The target, a DUF1835 domain-containing protein from Bacillota: MLELCFDINTYHILKILQAENVIDSFHHIIYLYDDLSIGSLNVKNLEERITSLQALKVNYDFHKMIKNYKDMLSQIKNHHQIRIWTSSYAHEKIGFYITCYILYQFKFYDKQIYLCQSAKLHNNKYATMFLNVPDDFIDLMKKSEIINPSQYIKFAEKLIQENAPLRLKINNEIVSVQINYFDDMILSYKKQFPNISDQDLCGDILFDYHKQNFALMRDDIILNRIKYLKNKH

The starting design, a 78-residue minibinder: SEEEKELEKKFFELMSLLKKVAENPSLASNDKVLDAIADLLKELKKSDDMYRNMKNAARVVFIDHPELFKEILRRVRE

Co-folded model of the target and the binder:
């Protein structure tokens, strides 16, 4: 069985479960080294995606990303059973949708797909598996369901067609937004706190976003936007 | 690689420490706990992905103490 996830914390928890013999030692665990909440979603043309990530000034190891996509496709091809680990977080949910799209595009119709979706938070403050214990993942495995990946292709296609620079969790929905989505908030904070550092301003934006939406996003996107607005004026 | 295994150890150490703080919020104001979090985050800077994920985890744990999270980040930058 292939164990596929989209968050490095999920990856490490699965490795713990495998070391504890909760997950079979012969299962292959793979983490997609690509945050799909940002940049072009043309996963069939990684050059376009890389160009968009470079324009966002995101510092990936793009050689590692390309190799990781090739390995993921090889592992999907070579396994009949695939378990997908996702959550309500944008990068994990989009990872799941795009995987369903990839299964369709590469005509991998013979795969039995299991879905483990975290709906449980350790408490109301956490919208990710970051602070879940291994026992919570054991319960998710017991409640995992066989899914038809074709039911999720429409969600992937919508996001691909929109092709926005950002995809955010807003009101429990994945919403495509433009790079300037936080600009009014950034400018409002700067008016109220003219001497605030870029780091503290970025932190305040991310705290407000988290409190409003029970969601996380990358700080480098916000920090780069703060710097852009400073230089524009 | 040996460097990658060492980073994974630091990643697990930080995840475990943040979990302890989330389960016992009185630890959030402990100066040695803040230093330990900052030191572990410094080590993780070598991996952009691990660093960003653990910063996000720390932000979640310190959601009610934003000044303590800002202090952690100041120590990381030192």
């Amino acid at each position: 069985m292939l164990e596929l996830c989209f968050d490095i914390n999920t990856y490490h928890i699965l490795k713990i479960l495998q070391a504890e013999n909760v997950i079979d030692s012969f299962h292959h665990i793979i983490y997609l080294y690509d945050d799909l909440s940002i940049g072009s979603l043309n996963v069939k043309n990684l050059e376009e995606r890389i160009t968009s990530l470079q324009a966002l000034k995101v510092n990936y190891d793009f050689h590692k990303m390309i190799k990781n996509y090739k390995d993921m496709l090889s592992q999907i091809k070579n396994h009949h059973q695939i378990r997908i680990w996702t959550s309500s977080y944008a990068h994990e949910k989009i990872g799941f949708y795009i995987t369903c799209y990839i299964l369709y595009q590469f005509k991998f119709y013979d795969k039995q797909i299991y879905l483990c979706q975290s709906a449980k938070l350790h408490n109301n403050k956490y919208a990710t598996m970051f602070l879940n214990v291994p026992d919570d993942f054991i319960d998710l495995m017991k409640k995992s369901e066989i899914i038809n990946p074709s039911q999720y292709i429409k969600f992937a296609e919508k996001l691909i067609q929109e092709n926005a620079p950002l995809r955010l969790k807003i009101n429990n929905e994945i919403v495509s937004v433009q790079i300037n989505y936080f600009d009014d908030m950034i400018l409002s904070y700067k008016k109220q706190f003219p001497n605030i550092s870029d780091q503290d301003l970025c932190g305040d934006i991310l705290f407000d976003y988290h409190k409003q939406n029970f969601a996380l996003m990358r700080d480098d996107i916000i920090l780069n936007r703060i710097k852009y607005l400073k230089n524009k004026h | 690689s040996e460097e990658e295994k060492e980073l994974e150890k630091k990643f697990f150490e930080l995840m475990s420490l943040l979990k302890k703080v989330a389960e016992n919020p009185s630890l959030a104001s402990n100066d040695k706990v803040l230093d330990a979090i900052a030191d572990l985050l410094k080590e993780l800077k070598k991996s952009d992905d691990m660093y960003r994920n653990m910063k996000n985890a720390a932000r979640v744990v310190f959601i009610d103490h934003p000044e303590l999270f800002k202090e952690i980040l100041r120590r990381v930058r030192e």

The site had two sides. On one, binder helices 1 and 4 met the target's Ile8, His12, Ile16, Tyr31, Tyr33, Phe130 and Leu131, a surface rich in rings and aliphatic side chains. On the other, helices 4 and 5 gathered around the target's Phe207 and a series of aspartates, including Asp200, Asp204 and Asp219. All structures and outcomes here came from comparing computed interfaces, and none was measured. Each round altered the incumbent, meaning the best design up to that point.

## Round 1: Ala22 and Val61

Leucine in place of Ala22, with methionine in place of Val61, was predicted to be a probable wash. In helix 1, Ala22 had rested against the target's Tyr126, whereas the larger leucine found no lasting partner. In helix 4, methionine took over valine's contact with the target's Leu131. Some packing was also lost elsewhere, so the extra hydrophobic bulk seemed to buy nothing. The starting design remained the incumbent.

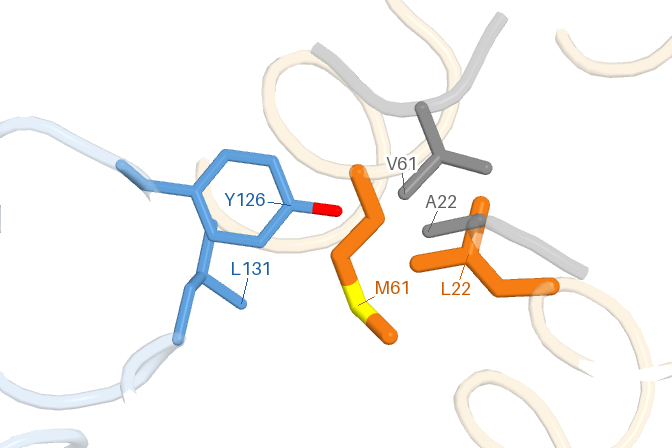
Methionine in place of Val61 and leucine in place of Ala22, with old side chains gray, new ones orange, and the target's Tyr126 and Leu131 blue. Throughout, dashed lines are the polar contacts of just the one model drawn; the text counts only contacts that most of the models share.

## Round 2: Arg74 and Arg77

With lysine in place of Arg74 and histidine in place of Arg77, predicted binding stayed about level with the incumbent's. Both positions lay in helix 5, where Arg74 had grazed the target's Asp200 and Arg77 had leaned on its Gln199. Neither replacement held a contact, which suggested that these two contacts contributed little at this stage. The changes were not kept.

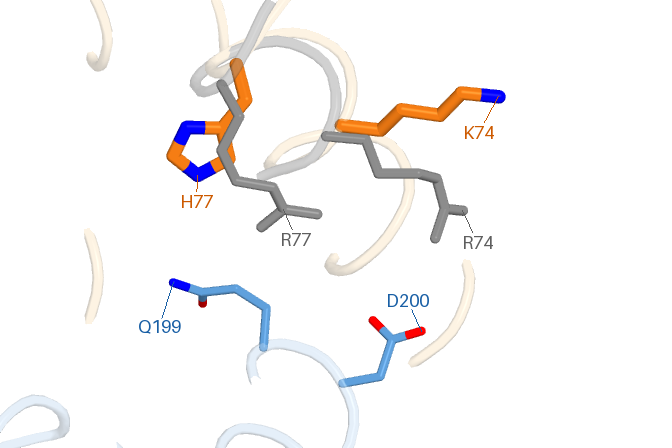
Histidine in place of Arg77 and lysine in place of Arg74, with the target's Gln199 and Asp200.

## Round 3: Lys55

The binder carrying arginine in place of Lys55 was predicted to underperform the incumbent by a wide margin. From helix 4, the lysine had formed a salt bridge with the target's Asp219. The variant could not be placed reliably on the target, leaving no new contacts to inspect. Arginine preserved the charge, so its broader, flat tip may have fitted poorly where lysine's compact amine had sat. Lysine stayed.

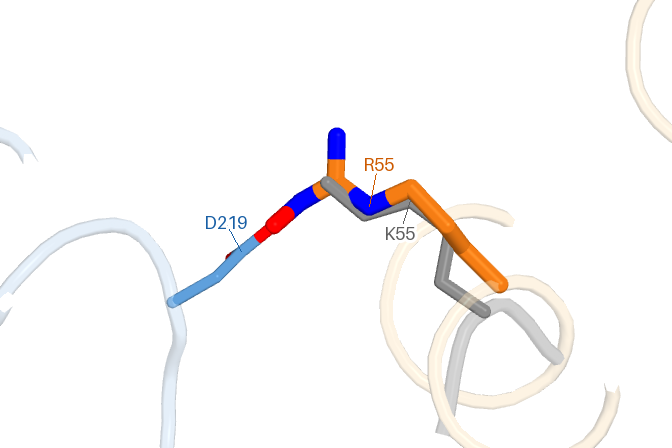
Arginine in place of Lys55, with the target's Asp219.

## Round 4: Arg52

According to the prediction, the variant with lysine in place of Arg52 bound worse than the incumbent. This helix 4 arginine had bridged to the target's Asp219 and Asp220 while lying against its Arg218, despite their like charges. No dependable arrangement emerged for the variant. Arginine's flat group, able to stack and to share hydrogen bonds between acids, plausibly did a job that lysine could not, and it was retained.

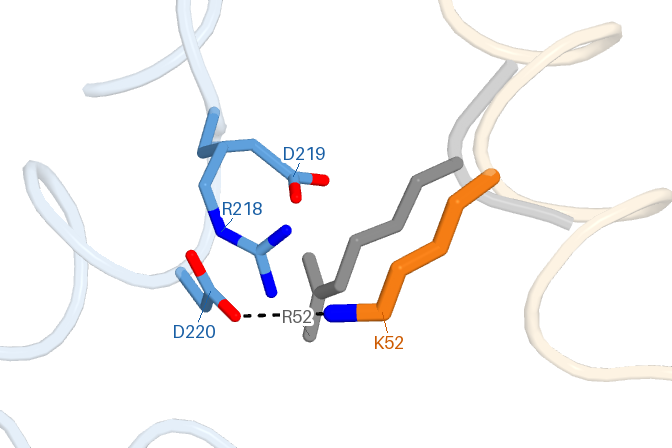
Lysine in place of Arg52, with the target's Arg218, Asp219 and Asp220.

## Round 5: Asp49 and Asp64

For histidine in place of Asp49 and leucine in place of Asp64, the computed binding outlook was strongly negative. Asp49, in helix 4, had nestled against the target's Ile8, Tyr31 and Tyr33 and hydrogen-bonded to that Tyr31. Asp64, in a loop, had no regular partner. Disturbing the tyrosine contacts was the likelier cause, but the variant's position was uncertain and the changes were not tested separately. Both were dropped.

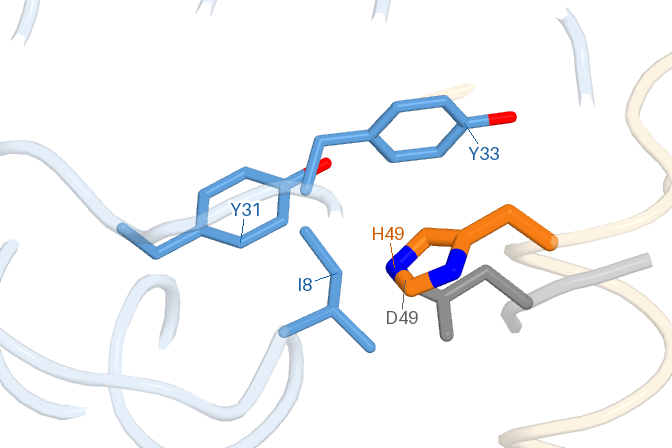
Histidine in place of Asp49, with the target's Ile8, Tyr31 and Tyr33.

## Round 6: Lys19 and Asp49

Against the incumbent, tyrosine in place of both Lys19 and Asp49 gave weaker predicted binding. Lys19 had touched the target's Val133 from helix 1, and again the new complex was too uncertain to read. Another ring at position 49 had now accompanied a decline, hinting that the space beside the target's tyrosines suited a small acid, although position 19 could have shared the blame. Neither tyrosine was kept.

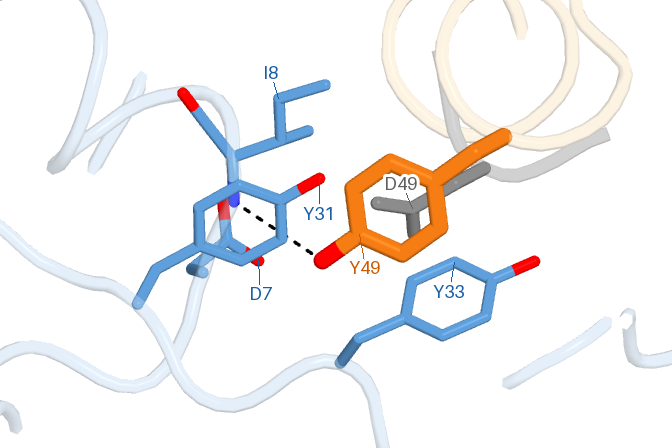
Tyrosine in place of Asp49, with the target's Asp7, Ile8, Tyr31 and Tyr33.

## Round 7: Asn53

Leucine in place of Asn53 was modelled as a probable impairment, and a large one. The helix 4 asparagine had sat against the target's Ile8 and Phe130, neighbours that might seem to invite a hydrophobic residue. Yet the leucine variant settled into no trustworthy position. The amide may have been needed for hydrogen bonding, perhaps with the target's nearby Asp7. Asparagine stayed.

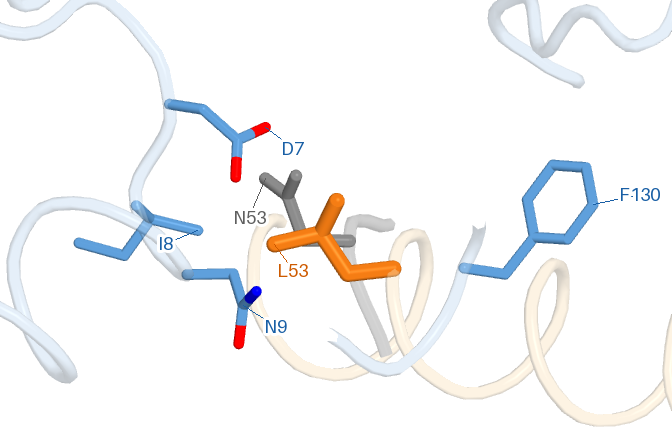
Leucine in place of Asn53, with the target's Asp7, Ile8, Asn9 and Phe130.

## Round 8: Glu8

With glutamine in place of Glu8, predicted binding deteriorated relative to the incumbent. The glutamate, in helix 1, had lain against the target's His12, and the variant's contacts could not be assigned with confidence. Because the two side chains were nearly alike in shape, the lost negative charge was a reasonable suspect. The starting design was still the incumbent.

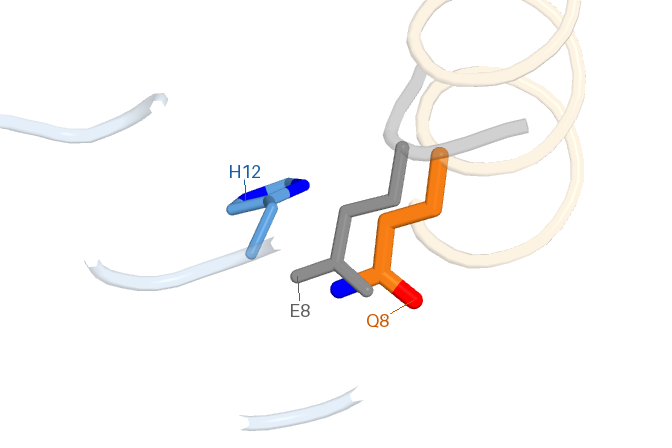
Glutamine in place of Glu8, with the target's His12.

## Round 9: Pro66

Carrying arginine in place of Pro66, the binder far outperformed the incumbent in predicted binding. Proline, early in helix 5, had only touched the target's Phe207. Arginine kept that contact and added salt bridges to the target's Asp204 and Asp208. Its long stem and charged tip apparently suited a ring flanked by acids, outweighing the packing lost at binder Ala22 and Met50. This variant became the incumbent.

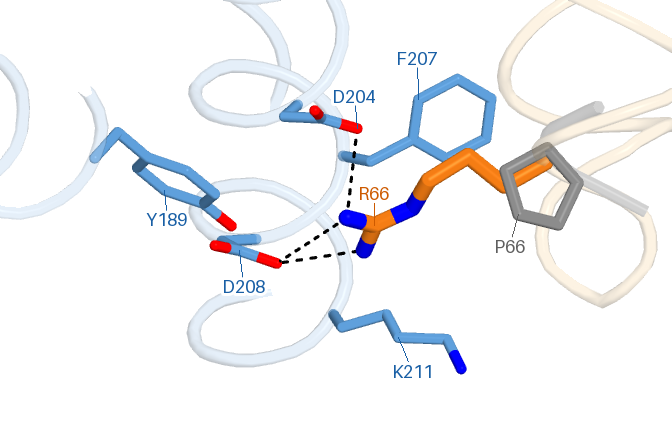
Arginine in place of Pro66, with the target's Asp204, Phe207 and Asp208.

## Round 10: Arg66 and Arg77

The variant with glutamate in place of Arg66 and glycine in place of Arg77 was predicted to bind far worse than the incumbent. Glutamate still reached the target's Phe207, but the salt bridges gave way to a like charge beside its Asp204. Glycine lost the contact with the target's Gln199, which binder Glu78 took up while coming close to another target acid, Asp219. Charge reversal seemed the main cause, since round 2 had tolerated losing Arg77, though glycine might also have loosened the helix. Both arginines stayed.

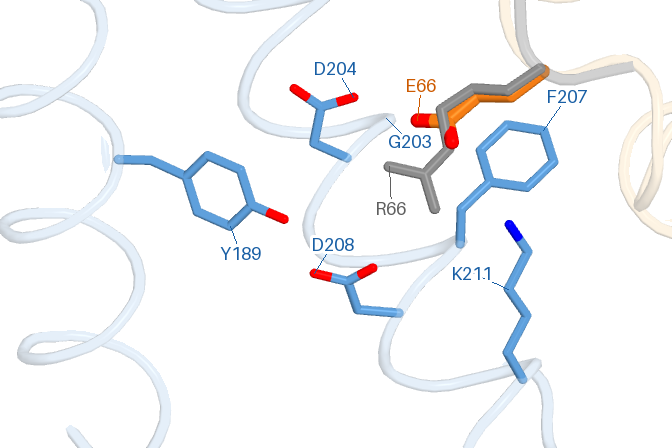
Glutamate in place of Arg66, with the target's Asp204, Phe207 and Asp208.

## Round 11: Lys70

The computed outlook for leucine in place of Lys70 was sharply negative. The helix 5 lysine had formed a salt bridge with the target's Asp204, while leucine merely rested on its Gly203. New contacts elsewhere, including a bridge from binder Arg77 to the target's Asp200, did not make up the difference. This acidic stretch appeared to favor charge over hydrophobic packing, and lysine was retained.

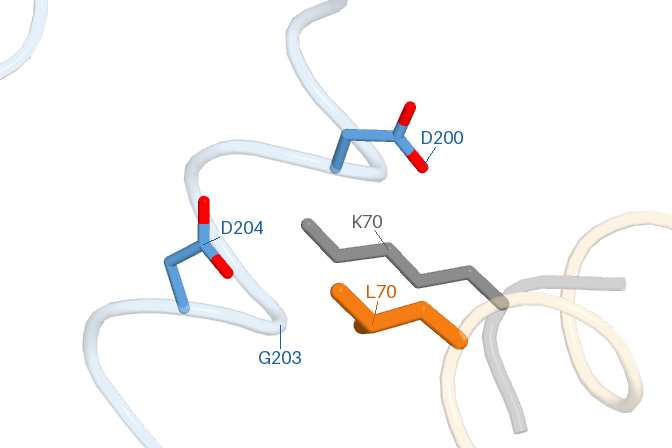
Leucine in place of Lys70, with the target's Asp200, Gly203 and Asp204.

## Round 12: Met15

Compared with the incumbent, lysine in place of Met15 gave stronger predicted binding. From helix 1, methionine had only brushed the target's Asn9 and Phe130. Lysine hydrogen-bonded to the target's Asn9 and the backbone of its Asn132, and lay along its Leu131. A flexible chain ending in a hydrogen-bond donor probably used polar groups that methionine had left unengaged. Binder Ala22, Asp49 and Met50 gained packing too, and the change was carried forward.

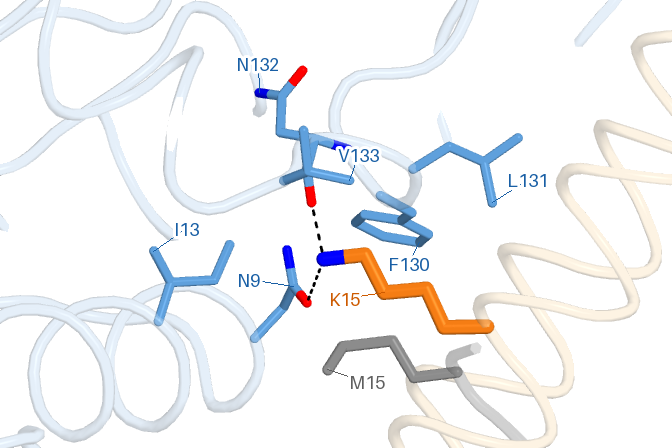
Lysine in place of Met15, with the target's Asn9, Phe130, Leu131 and Asn132.

## Round 13: Phe12 and Phe69

Tryptophan in place of Phe12, together with tyrosine in place of Phe69, was computed to be a probable improvement. In helix 1, the larger ring kept phenylalanine's contacts with the target's His12 and Ile16 and also reached its Ile13. In helix 5, tyrosine met the target's Phe207 as its predecessor had. Binder Glu8 lost a hydrogen bond, and Ala22 and Met50 lost packing. Broader hydrophobic coverage by tryptophan was a plausible explanation, but neither change was tested alone. Both entered the incumbent.

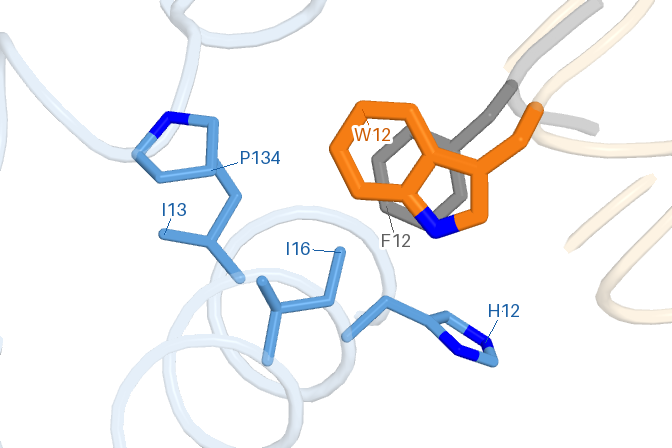
Tryptophan in place of Phe12, with the target's His12, Ile13 and Ile16.

## Round 14: Asp49 and Lys70

With asparagine in place of Asp49 and arginine in place of Lys70, modelled binding declined. Arginine reproduced lysine's contacts with the target's Asp200 and Asp204. Asparagine kept the hydrogen bond to the target's Tyr31 but no longer packed against that residue, Ile8 or Tyr33. Binder Asp48 also let go of that Tyr33 and Arg59 lost a hydrogen bond, although Arg52 gained salt bridges. The losses pointed toward position 49 without proving it responsible, and neither change was kept.

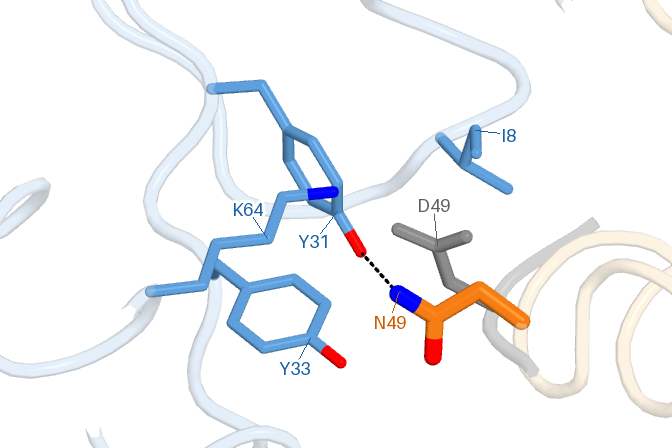
Asparagine in place of Asp49, with the target's Ile8, Tyr31 and Tyr33.

## Round 15: Lys19

The binder carrying arginine in place of Lys19 roughly matched the incumbent in predicted binding. By now the lysine only skimmed the target's Leu131 and Val133. Arginine pressed against both and hydrogen-bonded to the backbone of that leucine. The contacts did not explain why this brought no gain, and the incumbent stood.

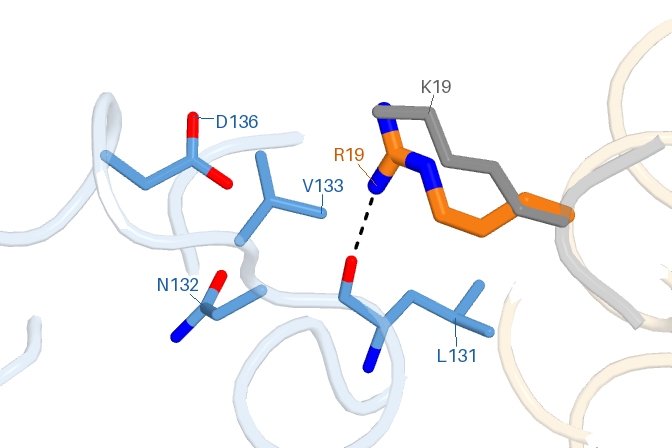
Arginine in place of Lys19, with the target's Leu131, Asn132 and Val133.

## The best design and what the target favored

The best design came from round 13 and ranked far above the start in predicted binding. It carried tryptophan in place of Phe12, lysine in place of Met15, arginine in place of Pro66 and tyrosine in place of Phe69.

Its sequence: SEEEKELEKKFWELKSLLKKVAENPSLASNDKVLDAIADLLKELKKSDDMYRNMKNAARVVFIDHRELYKEILRRVRE

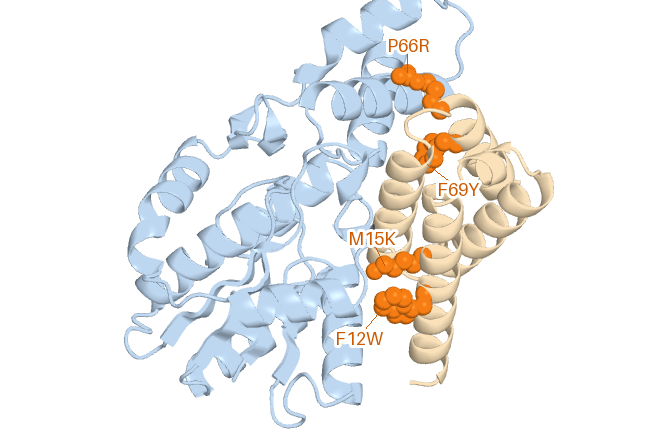
The whole final complex, with the target pale blue, the binder pale orange and the side chains that differ from the start as orange spheres.

Above all, the predictions favored positive side chains facing the target's acidic helix: arginine at binder position 66, spanning the target's Asp204, Phe207 and Asp208, and lysine at 70. In binder helix 1, they favored glutamate at 8 and a long hydrogen-bond donor, lysine, at 15. Tryptophan at 12 and tyrosine at 69 were favored as a pair, each laying a ring on a hydrophobic part of the target.

In binder helix 4, the predictions favored keeping Arg52, Asn53 and Lys55, and probably Asp49, whose replacements always came with another change. They argued against exchanging lysine and arginine at 52 or 55, putting leucine at 53 or 70 and, less certainly, placing an acid at 66 or a ring or amide at 49. Larger side chains at 19, 22 and 61 brought no predicted gain, so added bulk or contact alone was a poor guide to what this target favored.